# Sequence changes in a minibinder against an SCP-2 sterol transfer family protein

The target was an SCP-2 sterol transfer family protein from Micromonosporaceae.

Target sequence: MSETTREFFDALERHGHERLLKKTNGTIRFDLEHDHQVDHWLVEIRGGAVRVSQQNSDADTVVRSDNAFFDRMVRGEAKPLPAWLRNDITTEGKFQFIVLLERLFAPPPGARHPRLAVRDGGSDEK

Starting binder: NDKDKAFLEIAKESGVSFEIVKKAFEKVKLEVYYKDLSVKEIIELLRKNGYKAIYKEDDDGYYFFFSFLKPQ

Computed backbone of the complex, before any changes:
Amino acid sequence: MSETTREFFDALERHGHERLLKKTNGTIRFDLEHDHQVDHWLVEIRGGAVRVSQQNSDADTVVRSDNAFFDRMVRGEAKPLPAWLRNDITTEGKFQFIVLLERLFAPPPGARHPRLAVRDGGSDEK
Amino acid sequence: NDKDKAFLEIAKESGVSFEIVKKAFEKVKLEVYYKDLSVKEIIELLRKNGYKAIYKEDDDGYYFFFSFLKPQ
Repeated sequence: MSETTREFFDALERHGHERLLKKTNGTIRFDLEHDHQVDHWLVEIRGGAVRVSQQNSDADTVVRSDNAFFDRMVRGEAKPLPAWLRNDITTEGKFQFIVLLERLFAPPPGARHPRLAVRDGGSDEK
Repeated sequence: NDKDKAFLEIAKESGVSFEIVKKAFEKVKLEVYYKDLSVKEIIELLRKNGYKAIYKEDDDGYYFFFSFLKPQ
């Protein structure tokens, strides 16, 4: 399990309510593959509030990814909907939660990305 | 497999055929494969390709509706 992954889920549990609206309810399990192992992260969302645990439980949507690719999404280097379309990640469950993934990978509140690369993907306003 | 299920769900919510939804995504597939586009940008790309795609977010919900208007 990578440090990036652990920090992401810790931050999601602490700050997820700031990224999710009060009507958001549901469960997403992330199955993250590395070194021939699969880590299971269960994300439970109730009224926008987030609880995270490491359980292989059923969920409304299951997202499968190589852990290295997941970490790229966490860092903003890849976006979930295009990744899903490219089969870089796969999902089972409701399409609405695939769209929700974009909100889950938003930067922590108050964080500022050190934008050292070109700006061709830097539309993060409004 | 999982893409077809998602396209069917969108079609049911939109009131349009599965074939319309699938064709819409197939039409923009290459651009999406080579560009990391947000949901909003993908909606705009669908519109540029002649599809009446809709994306809405309400104040209290996280139900982003990725759907289409029925043709007349």

All structures and outcomes below came from computation, so they are predictions that no measurement has confirmed.

## Trial 1: E9D/V32H/Y55F

The predicted effect of E9D/V32H/Y55F was negative relative to the starting design, which remained the template (the best design so far). Binder Glu9 had touched target Lys94 and hydrogen-bonded to the backbone of target Phe95. Binder Val32 had rested against target Pro82 and Leu85, while binder Tyr55 had no lasting contact. The variant could not be placed reliably. Aspartate's shorter reach or histidine's bulk may have mattered, but the changes were not separated.

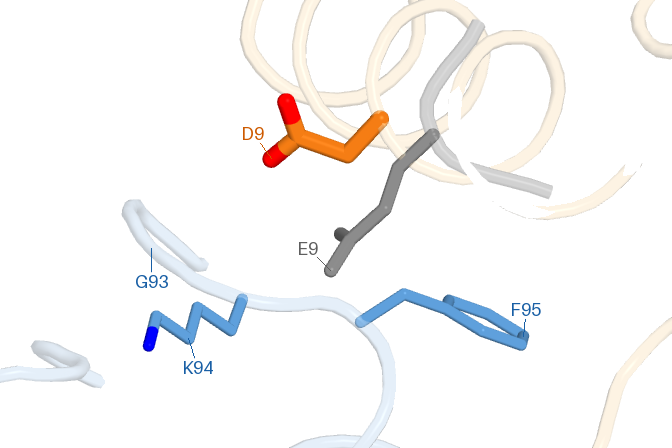
E9D near target Gly93, Lys94 and Phe95, with the old side chain in gray, the new one in orange and target residues in blue. Throughout, dashed lines are the polar contacts of just the one model drawn; a bond that most other predictions lack is treated as absent in the text.

## Trial 2: K3L

K3L underperformed the template by a wide margin in silico. In the binder's first helix, Lys3 had lain along target Trp84 and Leu85, hydrogen-bonding to the Trp84 backbone and to target Asn87. Leucine offers a greasy surface but no polar tip, and losing those bonds probably explains why no dependable binding mode emerged.

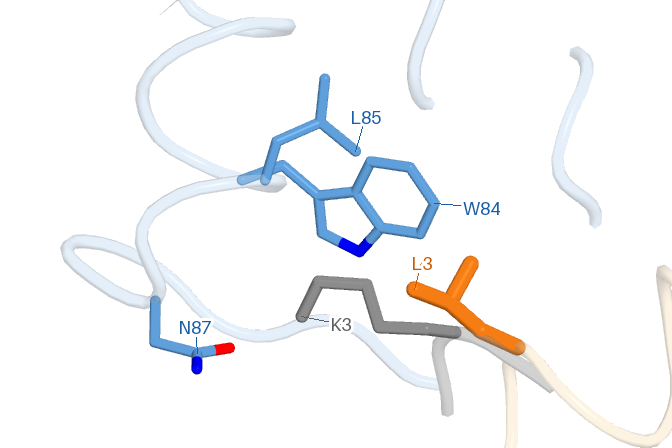
K3L overlaid on the template's pose, with target Trp84, Leu85 and Asn87.

## Trial 3: V32I

For V32I, the predicted effect was strongly negative. Val32, in the binder's second helix, had met target Pro82 and Leu85, and its backbone had hydrogen-bonded to target Arg86. Isoleucine adds just one carbon, yet the complex became uncertain, suggesting little spare room here.

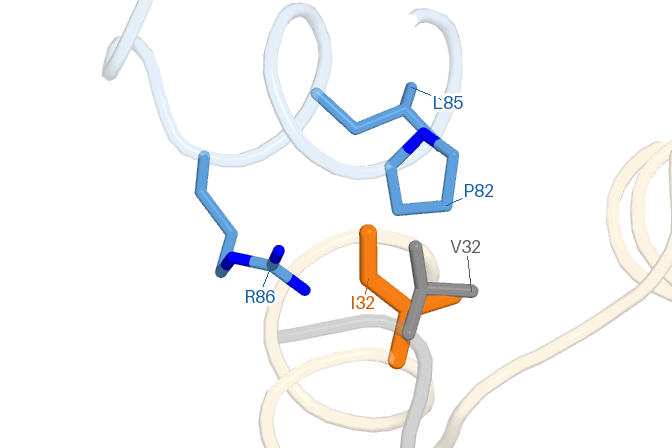
V32I beside target Pro82, Leu85 and Arg86.

## Trial 4: K3M/E9Q/D59E

Together, K3M/E9Q/D59E greatly underperformed in silico and gave no trustworthy complex. Methionine cannot reproduce the hydrogen bonds from binder Lys3 to target Trp84 and Asn87, which echoes K3L. However, binder Glu9 was also altered at its contact with target Lys94 and Phe95, as was Asp59, a binder loop residue without a stable contact, so the loss could not be assigned to one change.

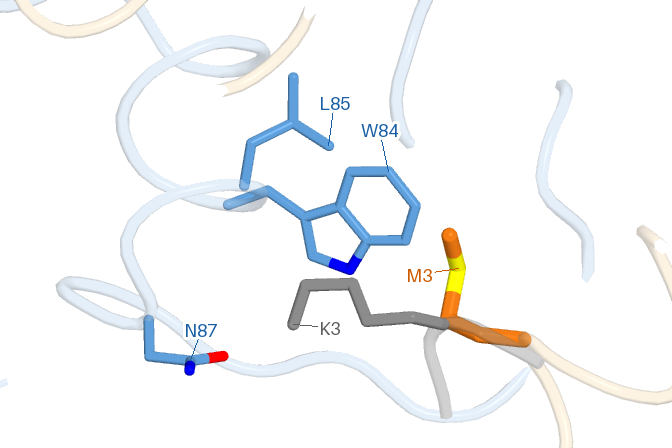
K3M superimposed on the template's pose, near target Trp84, Leu85 and Asn87.

## Trial 5: I42Y

I42Y had a negative predicted effect. Ile42, in the binder's third helix, had made a nonpolar contact with target Leu81 and Pro82. With tyrosine, the binder's position was unresolved. A long ring ending in a hydroxyl may fit this patch less well than a compact aliphatic side chain.

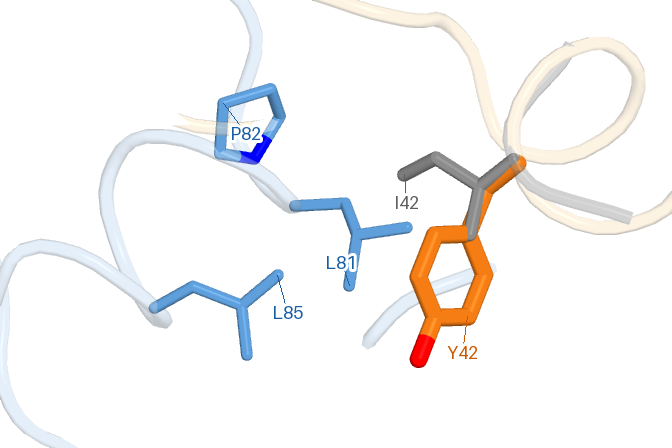
I42Y next to target Leu81, Pro82 and Leu85.

## Trial 6: F25V

In silico, F25V underperformed badly. Phe25, in the binder's second helix, had leaned on target Leu85, and the valine variant found no convincing placement. Valine is hydrophobic but much smaller, so it may have fallen short of the target or left a gap within the binder.

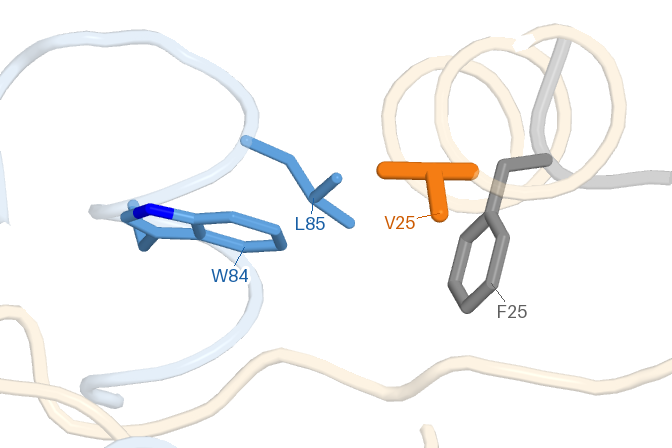
F25V laid over the template's pose, with target Trp84 and Leu85.

## Trial 7: K35R

The predicted effect of K35R was negative. Lys35, late in the binder's second helix, had only grazed target Pro82 and Arg86. Arginine preserved the charge, yet the model could no longer dock the binder with certainty. Such marginal contacts did not explain the result.

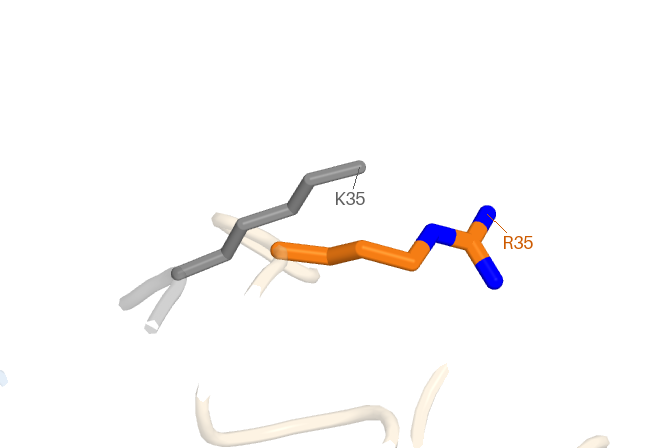
K35R, with no target residue near enough to be drawn.

## Trial 8: E9R/D36V/D59F

E9R/D36V/D59F underperformed heavily in silico, leaving the binding mode undefined. Binder loop residue Asp36 had touched target Ala78 and Lys79, hydrogen-bonded to the Lys79 backbone and formed a salt bridge with target Arg86. Valine's side chain can make neither polar interaction. E9R brought a positive charge near target Lys94, and D59F put a greasy ring at a binder position with no regular contact. Any of the three could have contributed.

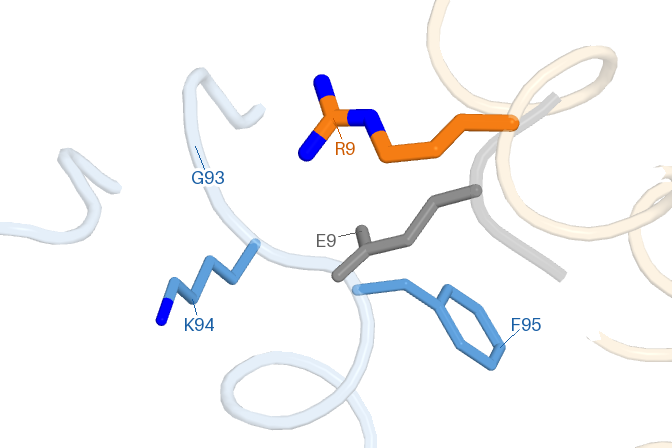
E9R overlaid on the template's pose, near target Gly93, Lys94 and Phe95.

## Trial 9: F25K

F25K produced a large negative predicted effect. A flexible, charged side chain replaced the binder ring that had met target Leu85, and no reliable complex formed in the model. Taken with F25V, this suggested that the position needs both size and hydrophobicity.

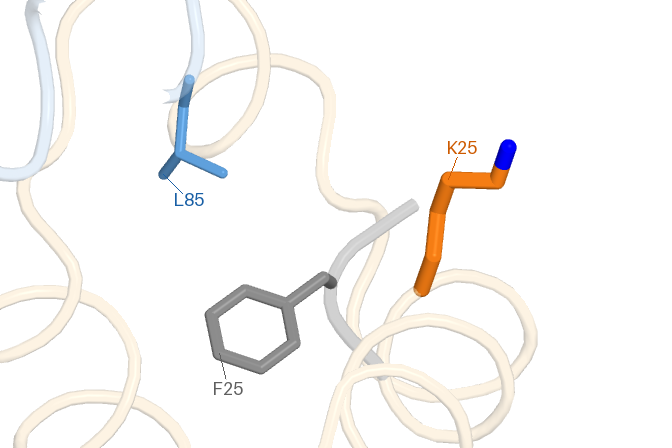
F25K superimposed on the template's pose, beside target Leu85.

## Trial 10: K3W

With K3W, the binder underperformed severely in silico and had no settled orientation. Tryptophan offers ample surface for target Trp84 and Leu85, but its rigid ring is unlikely to reach both hydrogen-bond partners of binder Lys3, the target's Trp84 backbone and Asn87. All three replacements tried here lacked lysine's flexible amine tip, which pointed to that group as the important feature.

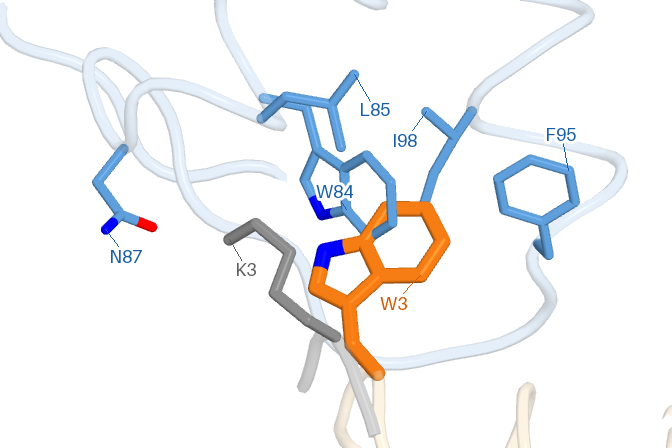
K3W laid over the template's pose, among target Trp84, Leu85, Asn87, Phe95 and Ile98.

## Trial 11: A6D

The effect predicted for A6D was negative. Ala6, in the binder's first helix, had nestled against target Trp84 and Phe95. Aspartate brought extra volume and a charge to these aromatic rings, a likely reason why the variant's placement was uncertain.

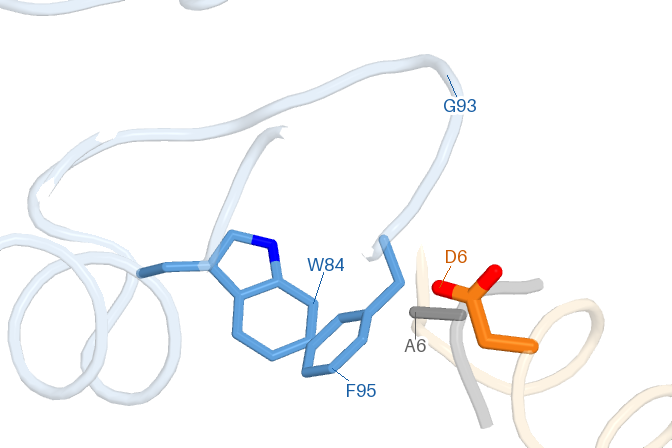
A6D overlaid on the template's pose, with target Trp84, Gly93 and Phe95.

## Trial 12: D60Y

D60Y outperformed the template in silico and took its place. In a binder loop, Asp60 had touched only target Lys23, whereas Tyr60 lay against both Lys22 and Lys23. An aromatic ring can cover the aliphatic stems of lysines, which may account for the gain. Elsewhere, binder Asp2 picked up a contact with target Thr90, while binder Tyr33 lost its contact with target Leu85 and its hydrogen bond to that residue's backbone.

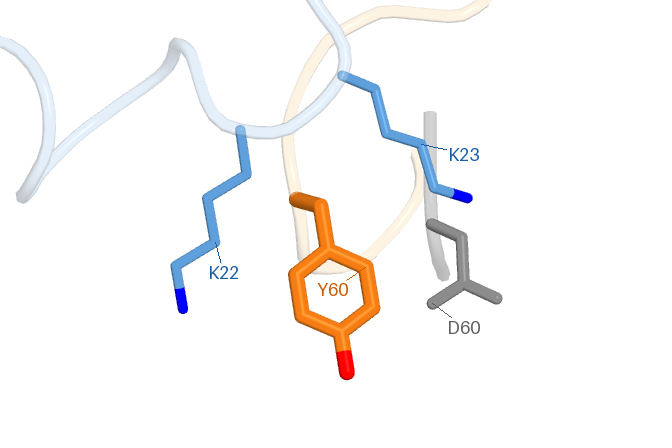
D60Y with target Lys22 and Lys23, the old binder superimposed on the new pose.

## Trial 13: E9Q

The predicted effect of E9Q was positive, and it joined D60Y in the template. Binder Gln9 hydrogen-bonded to the backbone of target Phe95, just as Glu9 had, so the contacts did not explain the gain. Possibly a neutral amide of the same length is easier to bury than a carboxylate. The result also suggested that E9Q was not the cause of the loss in trial 4, although the template then differed.

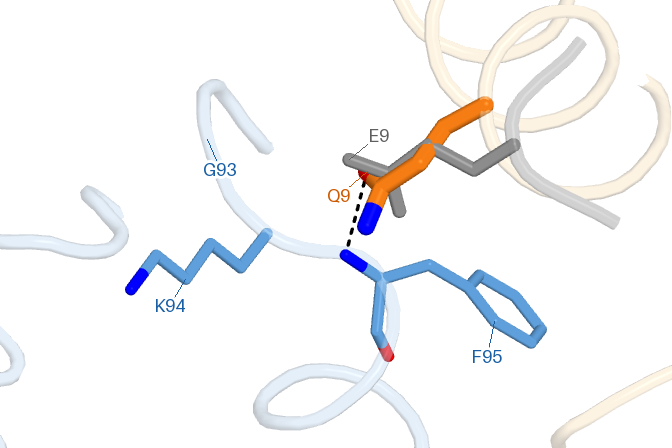
E9Q beside target Gly93, Lys94 and Phe95.

## Trial 14: A6K

A6K underperformed in silico and was not kept. Binder Ala6 had touched target Trp84 and Phe95. Lys6 instead lay along target Trp84 and Leu85 and hydrogen-bonded to the Trp84 backbone and Asn87, the same partners Lys3 had used at the start.

The binder shifted. Its Asp2 lost hydrogen bonds to target Trp84 and the Thr91 backbone, along with the Thr90 contact, and bonded to target Asn87 instead. Binder Gln9 gained a contact with target Phe95 and a hydrogen bond to the backbone of target Gly93. As with aspartate, a larger, charged residue seemed not to fit alanine's place, and the new bonds did not compensate.

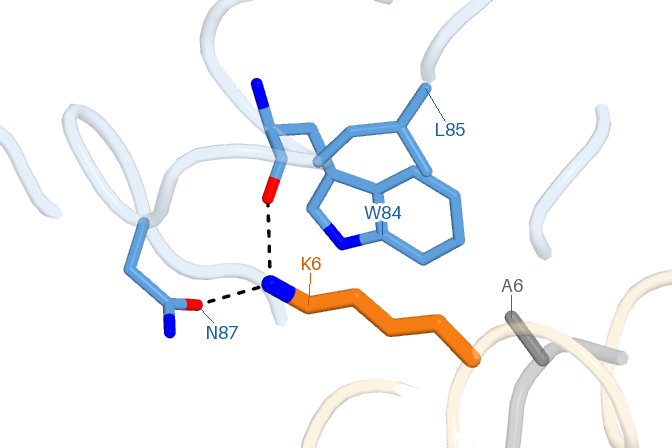
A6K with target Trp84, Leu85 and Asn87, the old binder laid over the new pose.

## Trial 15: A6Y/L37W/V39M

For A6Y/L37W/V39M, the predicted effect was sharply negative, with no credible docking. All three binder side chains grew. Ala6 had sat against target Trp84 and Phe95, and Leu37 had brushed target Lys79 and Pro82. Val39 had contacted target Leu81, Val99 and Glu102, its backbone bonding to Glu102. Crowding at position 6 would agree with the earlier trials there, but the other changes may have contributed.

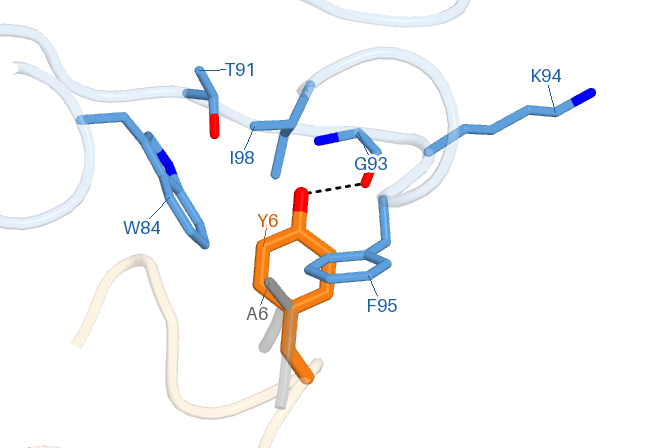
A6Y among target Trp84, Thr91, Gly93, Lys94, Phe95 and Ile98.

## Trial 16: K29Y

K29Y underperformed the template substantially in silico. Lys29, in the binder's second helix, had lightly touched target Leu85 and Asn87, and Tyr29 made similarly faint contact with Leu85 and Arg86. Meanwhile, binder Phe7 lost its contact with target Trp84, and the backbone of binder Val32 lost its hydrogen bond to target Arg86. The ring may have disturbed nearby interactions while adding little itself.

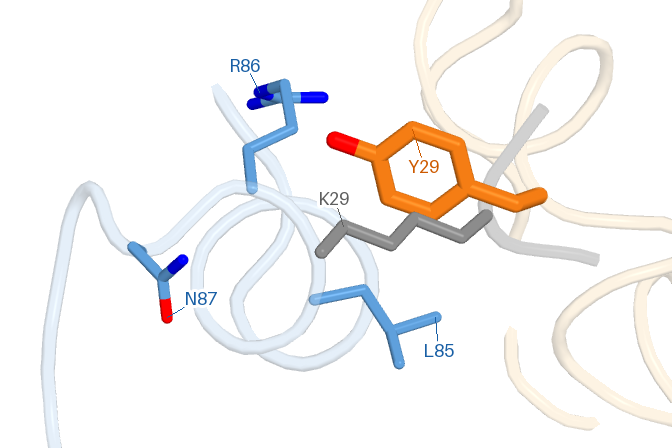
K29Y near target Leu85, Arg86 and Asn87.

## Trial 17: V32A/I43F/F66Y

V32A/I43F/F66Y outperformed the template in silico, and all three changes were kept. Binder Ala32 still touched target Pro82 but gave up valine's contact with target Leu85 and the backbone hydrogen bond to target Arg86. Binder Phe7 gained a contact with Leu85. Binder positions 43 and 66 had no persistent target contact just before or after the changes, so any influence was probably indirect. Relief of crowding at position 32 would fit the results with isoleucine and histidine, but no variant isolated it.

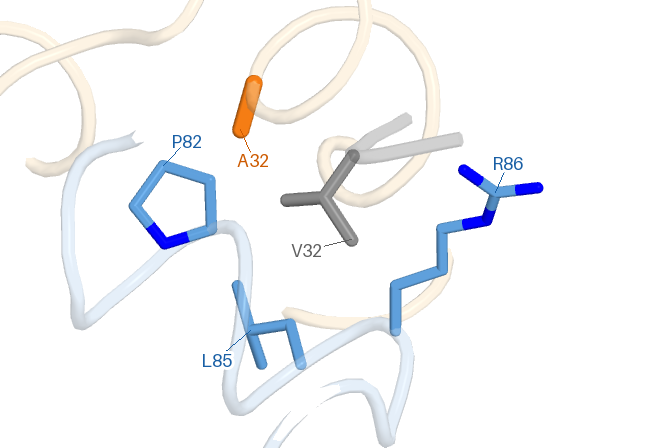
V32A beside target Pro82, Leu85 and Arg86.

## The resulting design

The best design carried E9Q/V32A/I43F/D60Y/F66Y. It far outperformed the starting binder in silico, and its interface was predicted with confidence.

Final binder: NDKDKAFLQIAKESGVSFEIVKKAFEKVKLEAYYKDLSVKEIFELLRKNGYKAIYKEDDYGYYFFYSFLKPQ

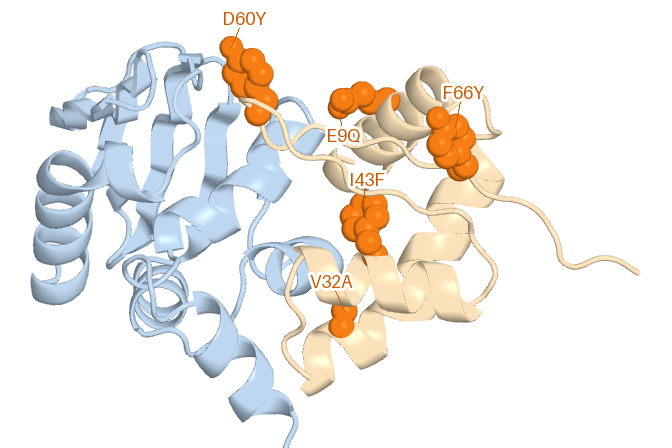
The final complex, with the target in pale blue, the binder in pale orange and side chains that differ from the start as orange spheres.

## What the predictions favor

The modelled interface centered on the target's helical stretch from Leu81 to Arg86, together with Phe95. On the binder's first helix, the predictions favored lysine at position 3, bonding to target Trp84 and Asn87, a small alanine at 6 against target Trp84 and Phe95, and glutamine at 9. In the final complex, binder Gln9 bonded to the target's Phe95 backbone and Gln96. Binder Asp2, Phe7, Ile10 and Glu13 completed this face but were never varied.

Further along the binder, the predictions favored phenylalanine at 25 and lysine at 29 beside target Leu85, a small residue at 32 near target Pro82, and isoleucine at 42 against target Leu81 and Pro82. Binder Asp36, which ended in a salt bridge with target Lys79, and Val39, against target Leu81, Val99 and Glu102, also looked worth keeping, though they were changed only in combinations. Tyrosine at binder position 60 helped, although its contacts with target Lys22 and Lys23 were not evident in the final complex.

The predictions argued against removing the amine at binder position 3, placing larger, charged residues at 6, shrinking or charging position 25, and adding bulk at 29, 32 or 42. Even the conservative V32I and K35R were unfavorable, so chemical similarity alone was a poor guide against this target.